# Mutating a minibinder against the bacterial protease Prp

The target is the bacterial ribosomal processing cysteine protease Prp.

Target sequence: MIKVHLIKKDDQYISLEVVGHANYAEHGQDLVCAAVSAIVIGGFNAFNDSDIKSIELKEGYAFVEVDLNKGQEVLKVLEIQLKTLEESYPKYIKIK

Starting minibinder sequence: YGFASSSSKKLQKAAAKEFKDLLEELLDDDDDDDDAAVAVLVNSIASFIAKAKKNGEVDDDVQELKELLEEFERKKAS

The predicted pose of the binder on its target:
Amino acid sequence: MIKVHLIKKDDQYISLEVVGHANYAEHGQDLVCAAVSAIVIGGFNAFNDSDIKSIELKEGYAFVEVDLNKGQEVLKVLEIQLKTLEESYPKYIKIK
Amino acid sequence: YGFASSSSKKLQKAAAKEFKDLLEELLDDDDDDDDAAVAVLVNSIASFIAKAKKNGEVDDDVQELKELLEEFERKKAS
């Protein structure tokens, strides 16, 4: 199961953390992992470097923290796309 | 002066390699179930390539990914 943790404060996106646990995929889970990877990699690549306070991307783990009032549109798109996957694949991805 | 461009380049290279591997698996197995997940993958790769082109950062990995995506979309459209 992929776990997404999105932190917001006062209508401001602060950070996004995505933890994937499957190095070996079950059927169906490979596609969800691929889709989550695509969303995260594409979204993290959309930030300007000046928006980013901290960023890490490695197998099974993705994290970004933005400076206050920066990167808001990118994080909003990430939230929407990840929620779309959660609606379609609730057994494989959970957003908190 | 800063390594800010280096960070984006590292992220771009990692993304291109992962997307290429994923597309190759899909092309190889002809698995066509779960259109929603495939659509997300294709759209994300297309956006990634467009951003690399806009930034003038199309290297061999991005170009190869672009050619693989075009082949994949051609196969799905027929």

Every structure here is a computed model, and every binding outcome is a prediction from such models, not a measurement.

Round 1. Q: Does histidine in place of Leu41, in the binder's second helix, outperform the starting design? That design, our first reference, has no reliable docked position, so the leucine's contacts are unknown. A: No, it is predicted to underperform. The variant cannot be placed reliably either, so no contacts explain the loss. Leu41 stays.

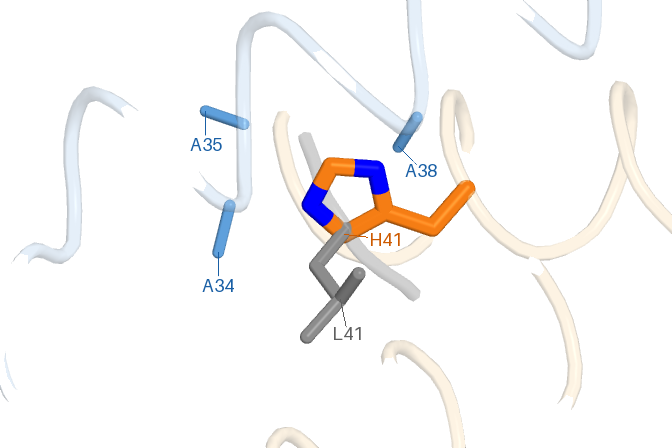
Histidine in place of binder Leu41 near target Ala34, Ala35 and Ala38, with the old side chain gray, the new one orange and target residues blue. Throughout, dashed lines are the polar contacts of just the one model drawn; some don't hold up in repeat predictions, and the text doesn't count them.

Round 2. Q: Is glutamine in place of Phe48, another second-helix residue with unknown contacts, an upgrade? A: No, it's a predicted downgrade, and Phe48 stays. Losing a large hydrophobic side chain may be the cost, but the docking is too uncertain to say.

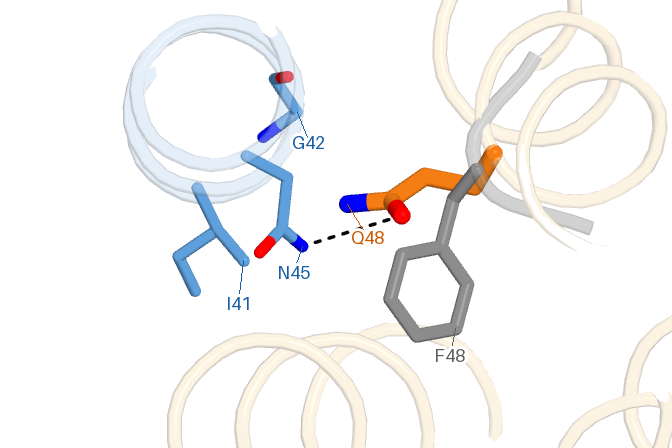
Glutamine in place of binder Phe48, near target Ile41, Gly42 and Asn45.

Round 3. Q: With tyrosines in place of Ala4 and Phe19, first-helix residues with no established contacts, does the binder retain less affinity? A: No, its predicted affinity is about the same. The binding position remains unresolved, and neither mutation is kept.

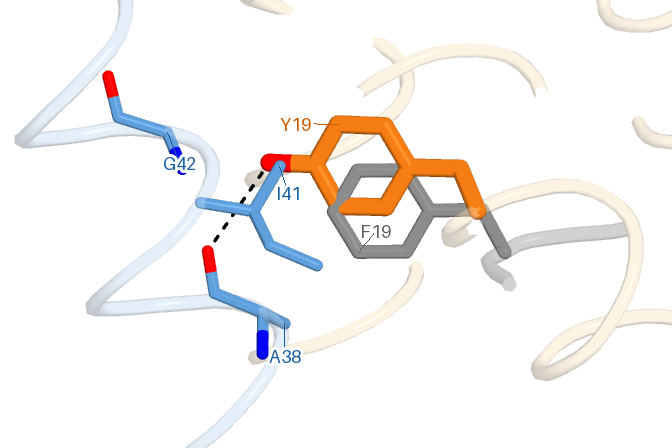
Tyrosine in place of binder Phe19, near target Ala38, Ile41 and Gly42.

Round 4. Q: Is binding better with threonine in place of Glu18 in the first helix and arginine in place of Lys51 in the second? Neither has known partners yet. A: Not better; predicted binding is essentially unchanged. There is still no dependable interface to interpret, and the reference stands.

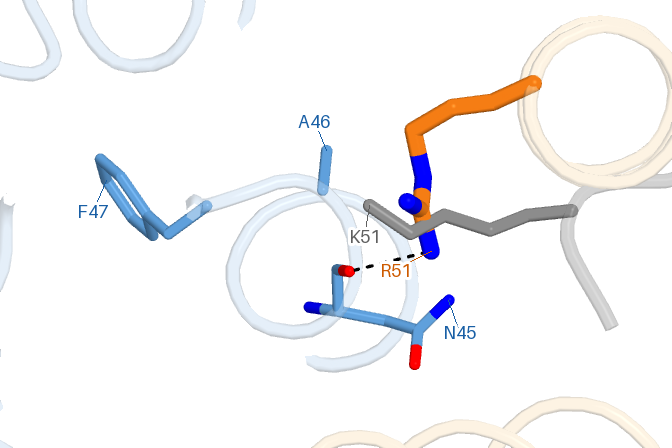
Arginine in place of binder Lys51, near target Asn45, Ala46 and Phe47.

Round 5. Q: Is isoleucine in place of the binder's Leu41, whose contacts remain unknown, a gain or a loss? A: A predicted gain, and this becomes the reference. The binder now docks convincingly, with its Ile41 against target Ala34 and Ala35. Isoleucine is as large as leucine but branches nearer the backbone. Since the more polar histidine fares worse, this alanine patch seems to favor a hydrophobic partner of a particular shape.

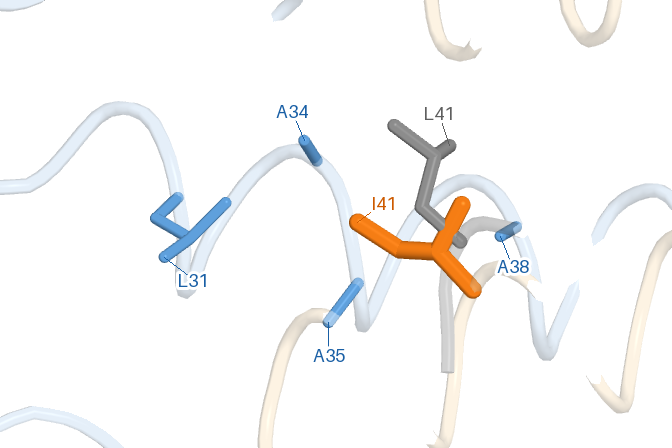
Isoleucine in place of binder Leu41, near target Leu31, Ala34, Ala35 and Ala38.

Round 6. Q: Are leucine in place of Ala37 and asparagine in place of Ser44, both in the second helix, harmful or helpful? Ala37 touches target Leu31 and Tyr89, with a backbone hydrogen bond to the latter; Ser44 touches target Ala38. A: Helpful, by prediction, and both join the reference. Leu37 lacks that backbone bond but meets target Leu31, Val32 and Tyr89. Asn44 keeps the Ala38 contact and hydrogen-bonds to target Gln81. Binder Ala36 and Val40 let go of target Tyr89 and Leu85, respectively. The larger hydrophobic side chain, the new bond or both may outweigh those losses.

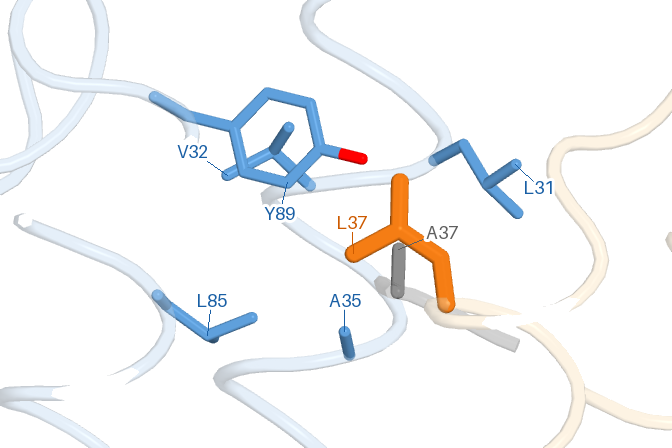
Leucine in place of binder Ala37, near target Leu31, Val32 and Tyr89.

Round 7. Q: Does a variant with aspartate in place of Ser8 and alanine in place of Leu37 outperform the reference? Ser8, in the first helix, grazes target Asp49, while Leu37 rests on target Leu31, Val32 and Tyr89. A: No, it is predicted to underperform and is dropped. Asp8 puts a negative charge beside Asp49. Ala37 loses Val32, although its backbone bond to Tyr89 returns and binder Val40 regains target Leu85. Repulsion and reduced packing at position 37 are both plausible causes.

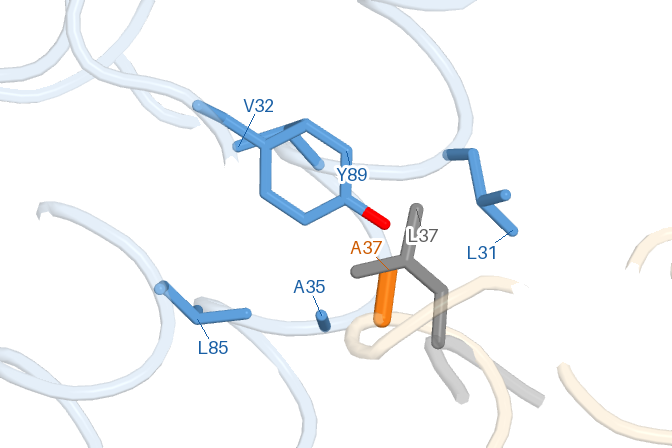
Alanine in place of binder Leu37, near target Leu31, Val32 and Tyr89.

Round 8. Q: Are isoleucines in place of Glu18 and Leu37 an upgrade? Glu18 lies against the target's Ile41, and Leu37 against its Leu31, Val32 and Tyr89. A: No, they're a large predicted downgrade, and neither is kept. Ile18 still touches target Ile41. Ile37 keeps leucine's partners and adds target Ala35 and Leu85, but binder Val40 loses Ala35. The new branch may crowd out its neighbor, though removing the glutamate could also matter.

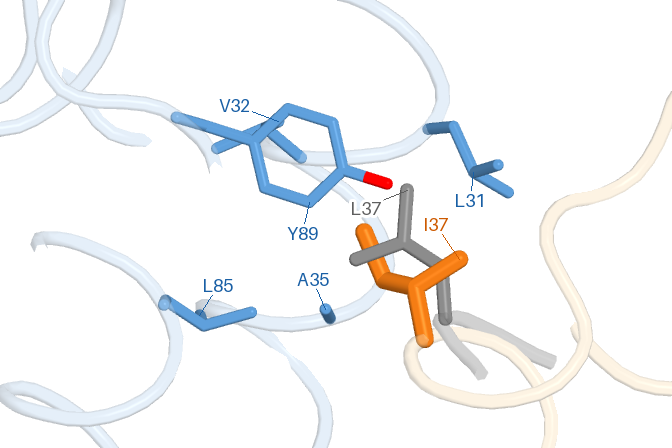
Isoleucine in place of binder Leu37, near target Leu31, Val32, Ala35, Leu85 and Tyr89.

Round 9. Q: Is binding better with aspartate in place of Ala15, a first-helix residue that just brushes target Ile41? A: No, predicted binding is far worse, so Ala15 stays. Asp15 presses against that isoleucine and the binder shifts position. A larger, charged group is probably costly to fit against this hydrophobic side chain.

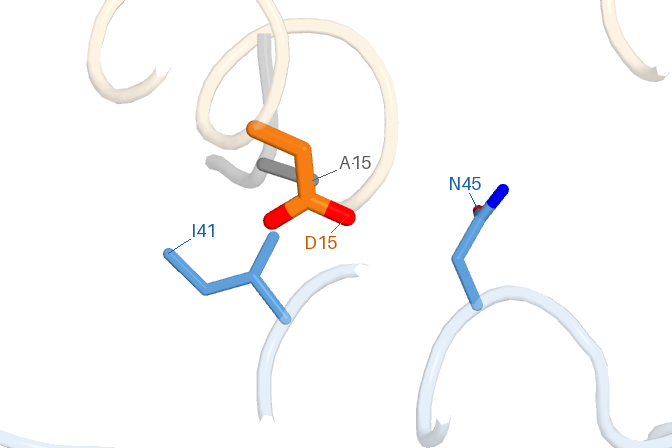
Aspartate in place of binder Ala15, near target Ile41 and Asn45.

Round 10. Q: Does the binder retain less affinity with leucine in place of its Val40 and tryptophan in place of its Ile41? The valine contacts target Ala35 and Ile39; the isoleucine now covers target Ala34, Ala35 and Ala38. A: Yes, far less is predicted, and both are discarded. The binder no longer docks reliably. Extra bulk likely prevents close packing against the target helix, though the two mutations cannot be judged separately.

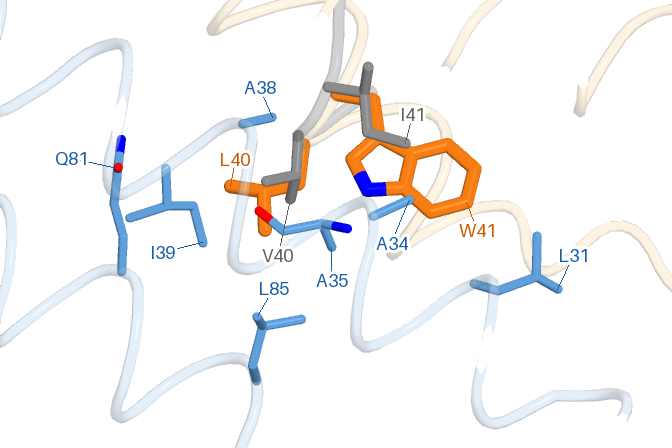
Leucine and tryptophan in place of binder Val40 and Ile41, near target Ala34, Ala35, Ala38 and Ile39.

Round 11. Q: Is tyrosine in place of Asn44 a gain or a loss? This binder asparagine touches target Ala38 and hydrogen-bonds to target Gln81. A: A large predicted loss, so Asn44 stays. The modeled binder has no dependable position. Serine and asparagine both allow docking, which suggests that the aromatic ring is too big for this spot.

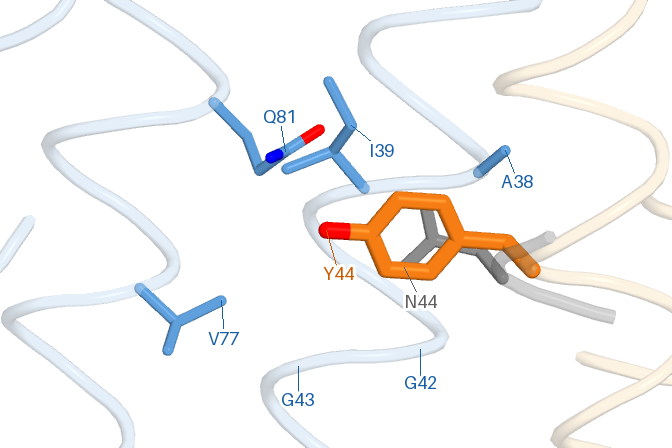
Tyrosine in place of binder Asn44, near target Ala38, Ile39, Gly42 and Gln81.

Round 12. Q: Is arginine in place of Ser7, a first-helix residue that scarcely reaches target Asp49, harmful or helpful? A: Helpful, the prediction says, and Arg7 enters the reference. It forms a salt bridge with Asp49, hydrogen-bonds to that residue's backbone, and lies against it and target Ile52 and Ile55. Arginine likely suits this mixed patch because its positive tip pairs with the acid while its long stem offers packing surface.

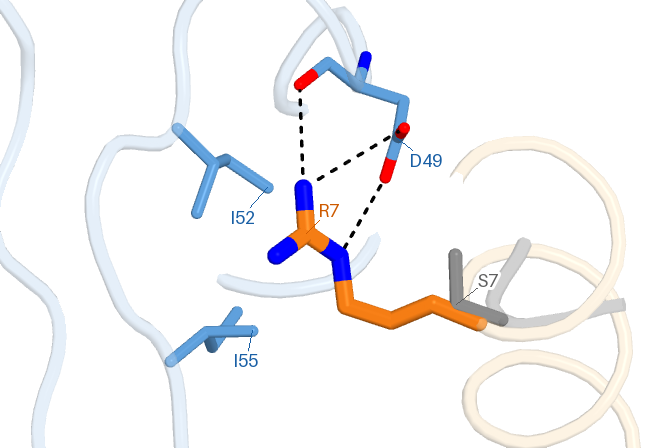
Arginine in place of binder Ser7, near target Asp49, Ile52 and Ile55.

Round 13. Q: Does a binder with glycine in place of Ala4 and phenylalanine in place of Leu37 outperform the reference? Ala4 skims target Asp49; Leu37 contacts target Leu31, Val32 and Tyr89. A: No, it is predicted to underperform by a wide margin, and the reference stands. Gly4 has no stable contact. Phe37 trades Tyr89 for target Ala35 and Leu85, and binder Val40 again loses Ala35. The ring may disturb its neighbor's packing, or glycine may loosen the first helix.

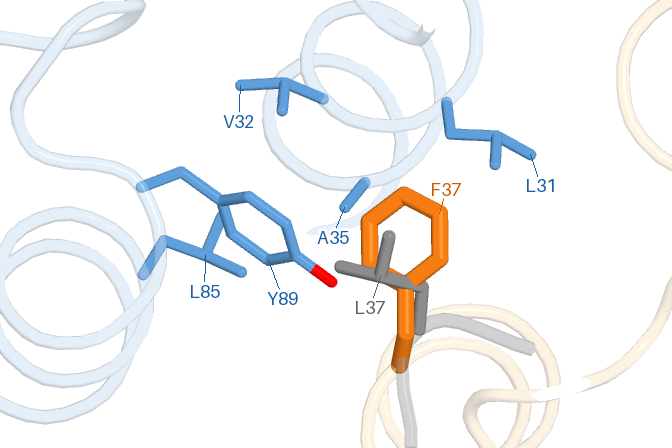
Phenylalanine in place of binder Leu37, near target Leu31, Val32, Ala35, Leu85 and Tyr89.

Round 14. Q: Are serine in place of Tyr1, at the binder's tip, and lysine in place of Asp28, in its first helix, an upgrade? Neither original residue consistently touches Prp. A: Yes, they're a predicted upgrade, and both are carried forward. The replacements make no lasting contact either, so the interface doesn't explain the gain. Lys28 might ease repulsion within the binder's aspartate-rich stretch, but its effect isn't isolated.

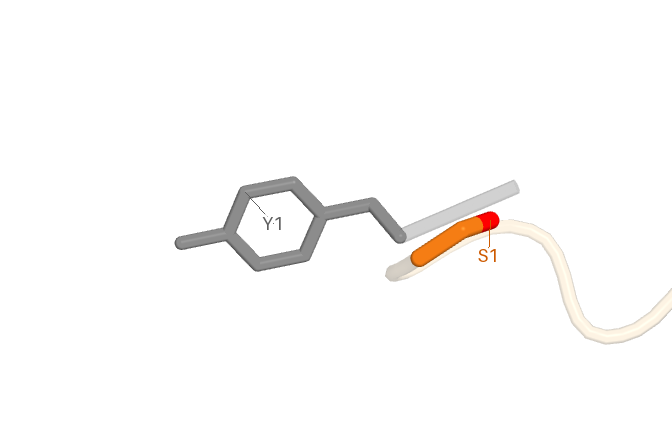
Serine in place of binder Tyr1, with no target residue near enough to draw.

Round 15. Q: Does the binder retain less affinity with leucine in place of Glu25, a first-helix residue without a regular target partner? A: No, it is expected to retain about the same, and Glu25 stays. Leu25 does reach target Tyr24, but touching this loop residue apparently brings no net benefit.

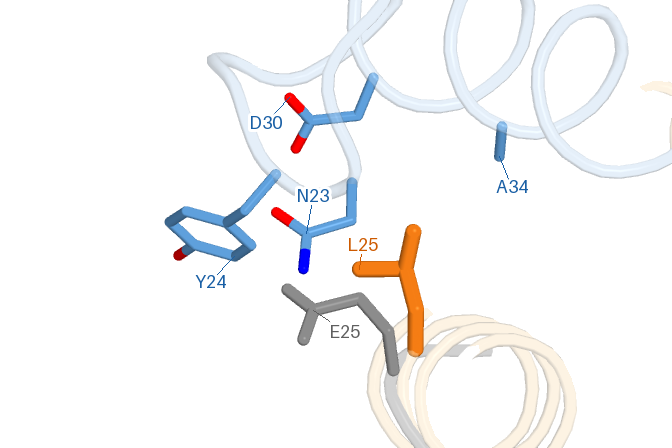
Leucine in place of binder Glu25, near target Asn23, Tyr24, Asp30 and Ala34.

Round 16. Q: Is binding better with tyrosine in place of Leu22, a first-helix residue seated on target Ala34 and Ala38? A: No, it's predicted to be much worse, so Leu22 stays. Tyr22 leaves the alanines to touch and hydrogen-bond with target Ser37. The polar contact seems a poor exchange for snug hydrophobic packing.

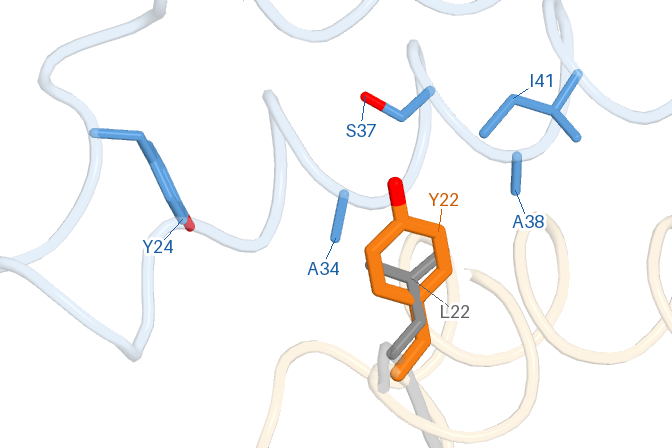
Tyrosine in place of binder Leu22, near target Ala34, Ser37 and Ala38.

Round 17. Q: Are lysine in place of Asp21, in the first helix, and glutamine in place of Ser78, at the binder's tail, a gain or a loss? Neither original holds a target contact. A: Seemingly neither; the prediction is a wash. The new residues don't engage Prp either, and they are not kept.

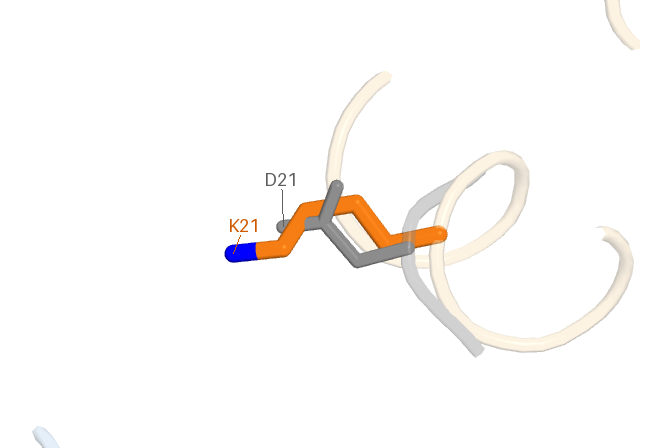
Lysine in place of binder Asp21, with no target residue near enough to draw.

Round 18. Q: Are leucine in place of Arg7 and phenylalanine in place of Ala15 harmful or helpful? Arg7 bonds to target Asp49 and leans on target Ile52 and Ile55; Ala15 lightly touches target Ile41 and Asn45. A: Very harmful, by prediction, and both are dropped. Leu7 touches Asp49 and bonds to it through the binder backbone, but the salt bridge and isoleucine contacts vanish. Phe15 meets target Ile41, Phe44, Asn45 and Leu57, while binder Gln12 loses its backbone bond to Asn45 and binder Lys51 leaves target Ala46. The lost charge pair, crowding at position 15 or both could be responsible.

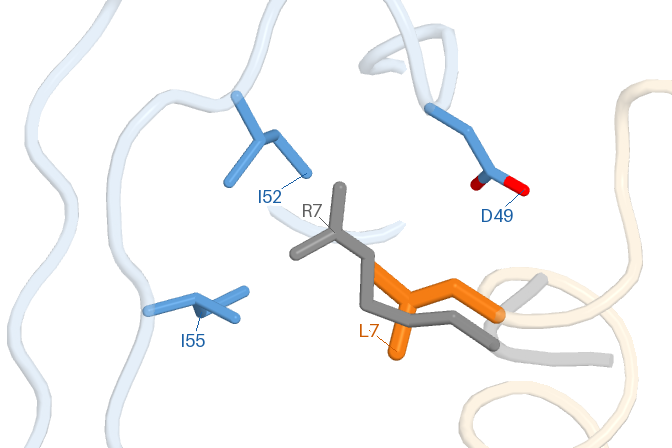
Leucine in place of binder Arg7, near target Asp49, Ile52 and Ile55.

The best design overall comes from round 14 and carries Ser1, Arg7, Lys28, Leu37, Ile41 and Asn44. It is predicted to bind far better than the starting design, with a confidently modeled interface.

Final sequence: SGFASSRSKKLQKAAAKEFKDLLEELLKDDDDDDDALVAVIVNNIASFIAKAKKNGEVDDDVQELKELLEEFERKKAS

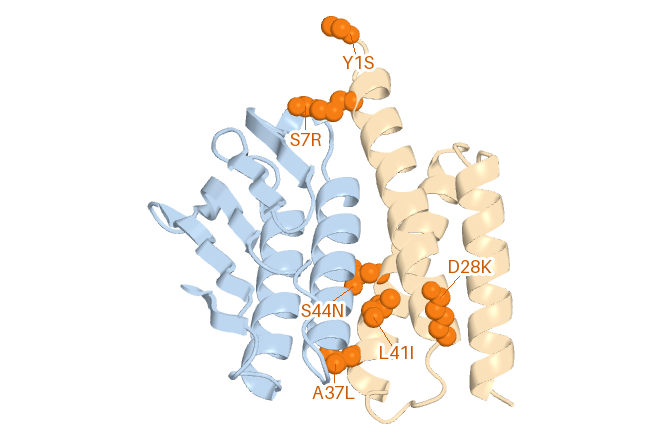
The final complex, with Prp pale blue, the binder pale orange and side chains that differ from the start as orange spheres.

So what does Prp want from a binder? The predictions favor medium-sized aliphatic side chains over target Ala34, Ala35 and Ala38, supplied here by binder Leu22, Val40 and Ile41. Shape counts, with isoleucine beating leucine at position 41. Nearby, they favor binder Leu37 against target Leu31, Val32 and Tyr89, together with a compact, polar Asn44 bonded to target Gln81, although those mutations earn their credit only as a pair.

At binder position 7, the predictions favor a long, positive arginine that pairs with target Asp49 and reaches target Ile52 and Ile55. Unchanged residues complete the modeled interface: binder Phe19 covers target Ala38, Ile41 and Gly42, binder Glu18 touches target Ile41, and binder Gln12, Phe48 and Lys51 gather around target Asn45.

The clearest things to avoid are tyrosine at binder positions 22 and 44 and aspartate at 15, where small alanine fares best. Paired mutations also cast suspicion on extra bulk at 40 and 41, isoleucine or phenylalanine at 37, and a negative charge beside target Asp49. Throughout, the predictions favor preserving the close fit on the target's alanines over reaching for new contacts at its expense.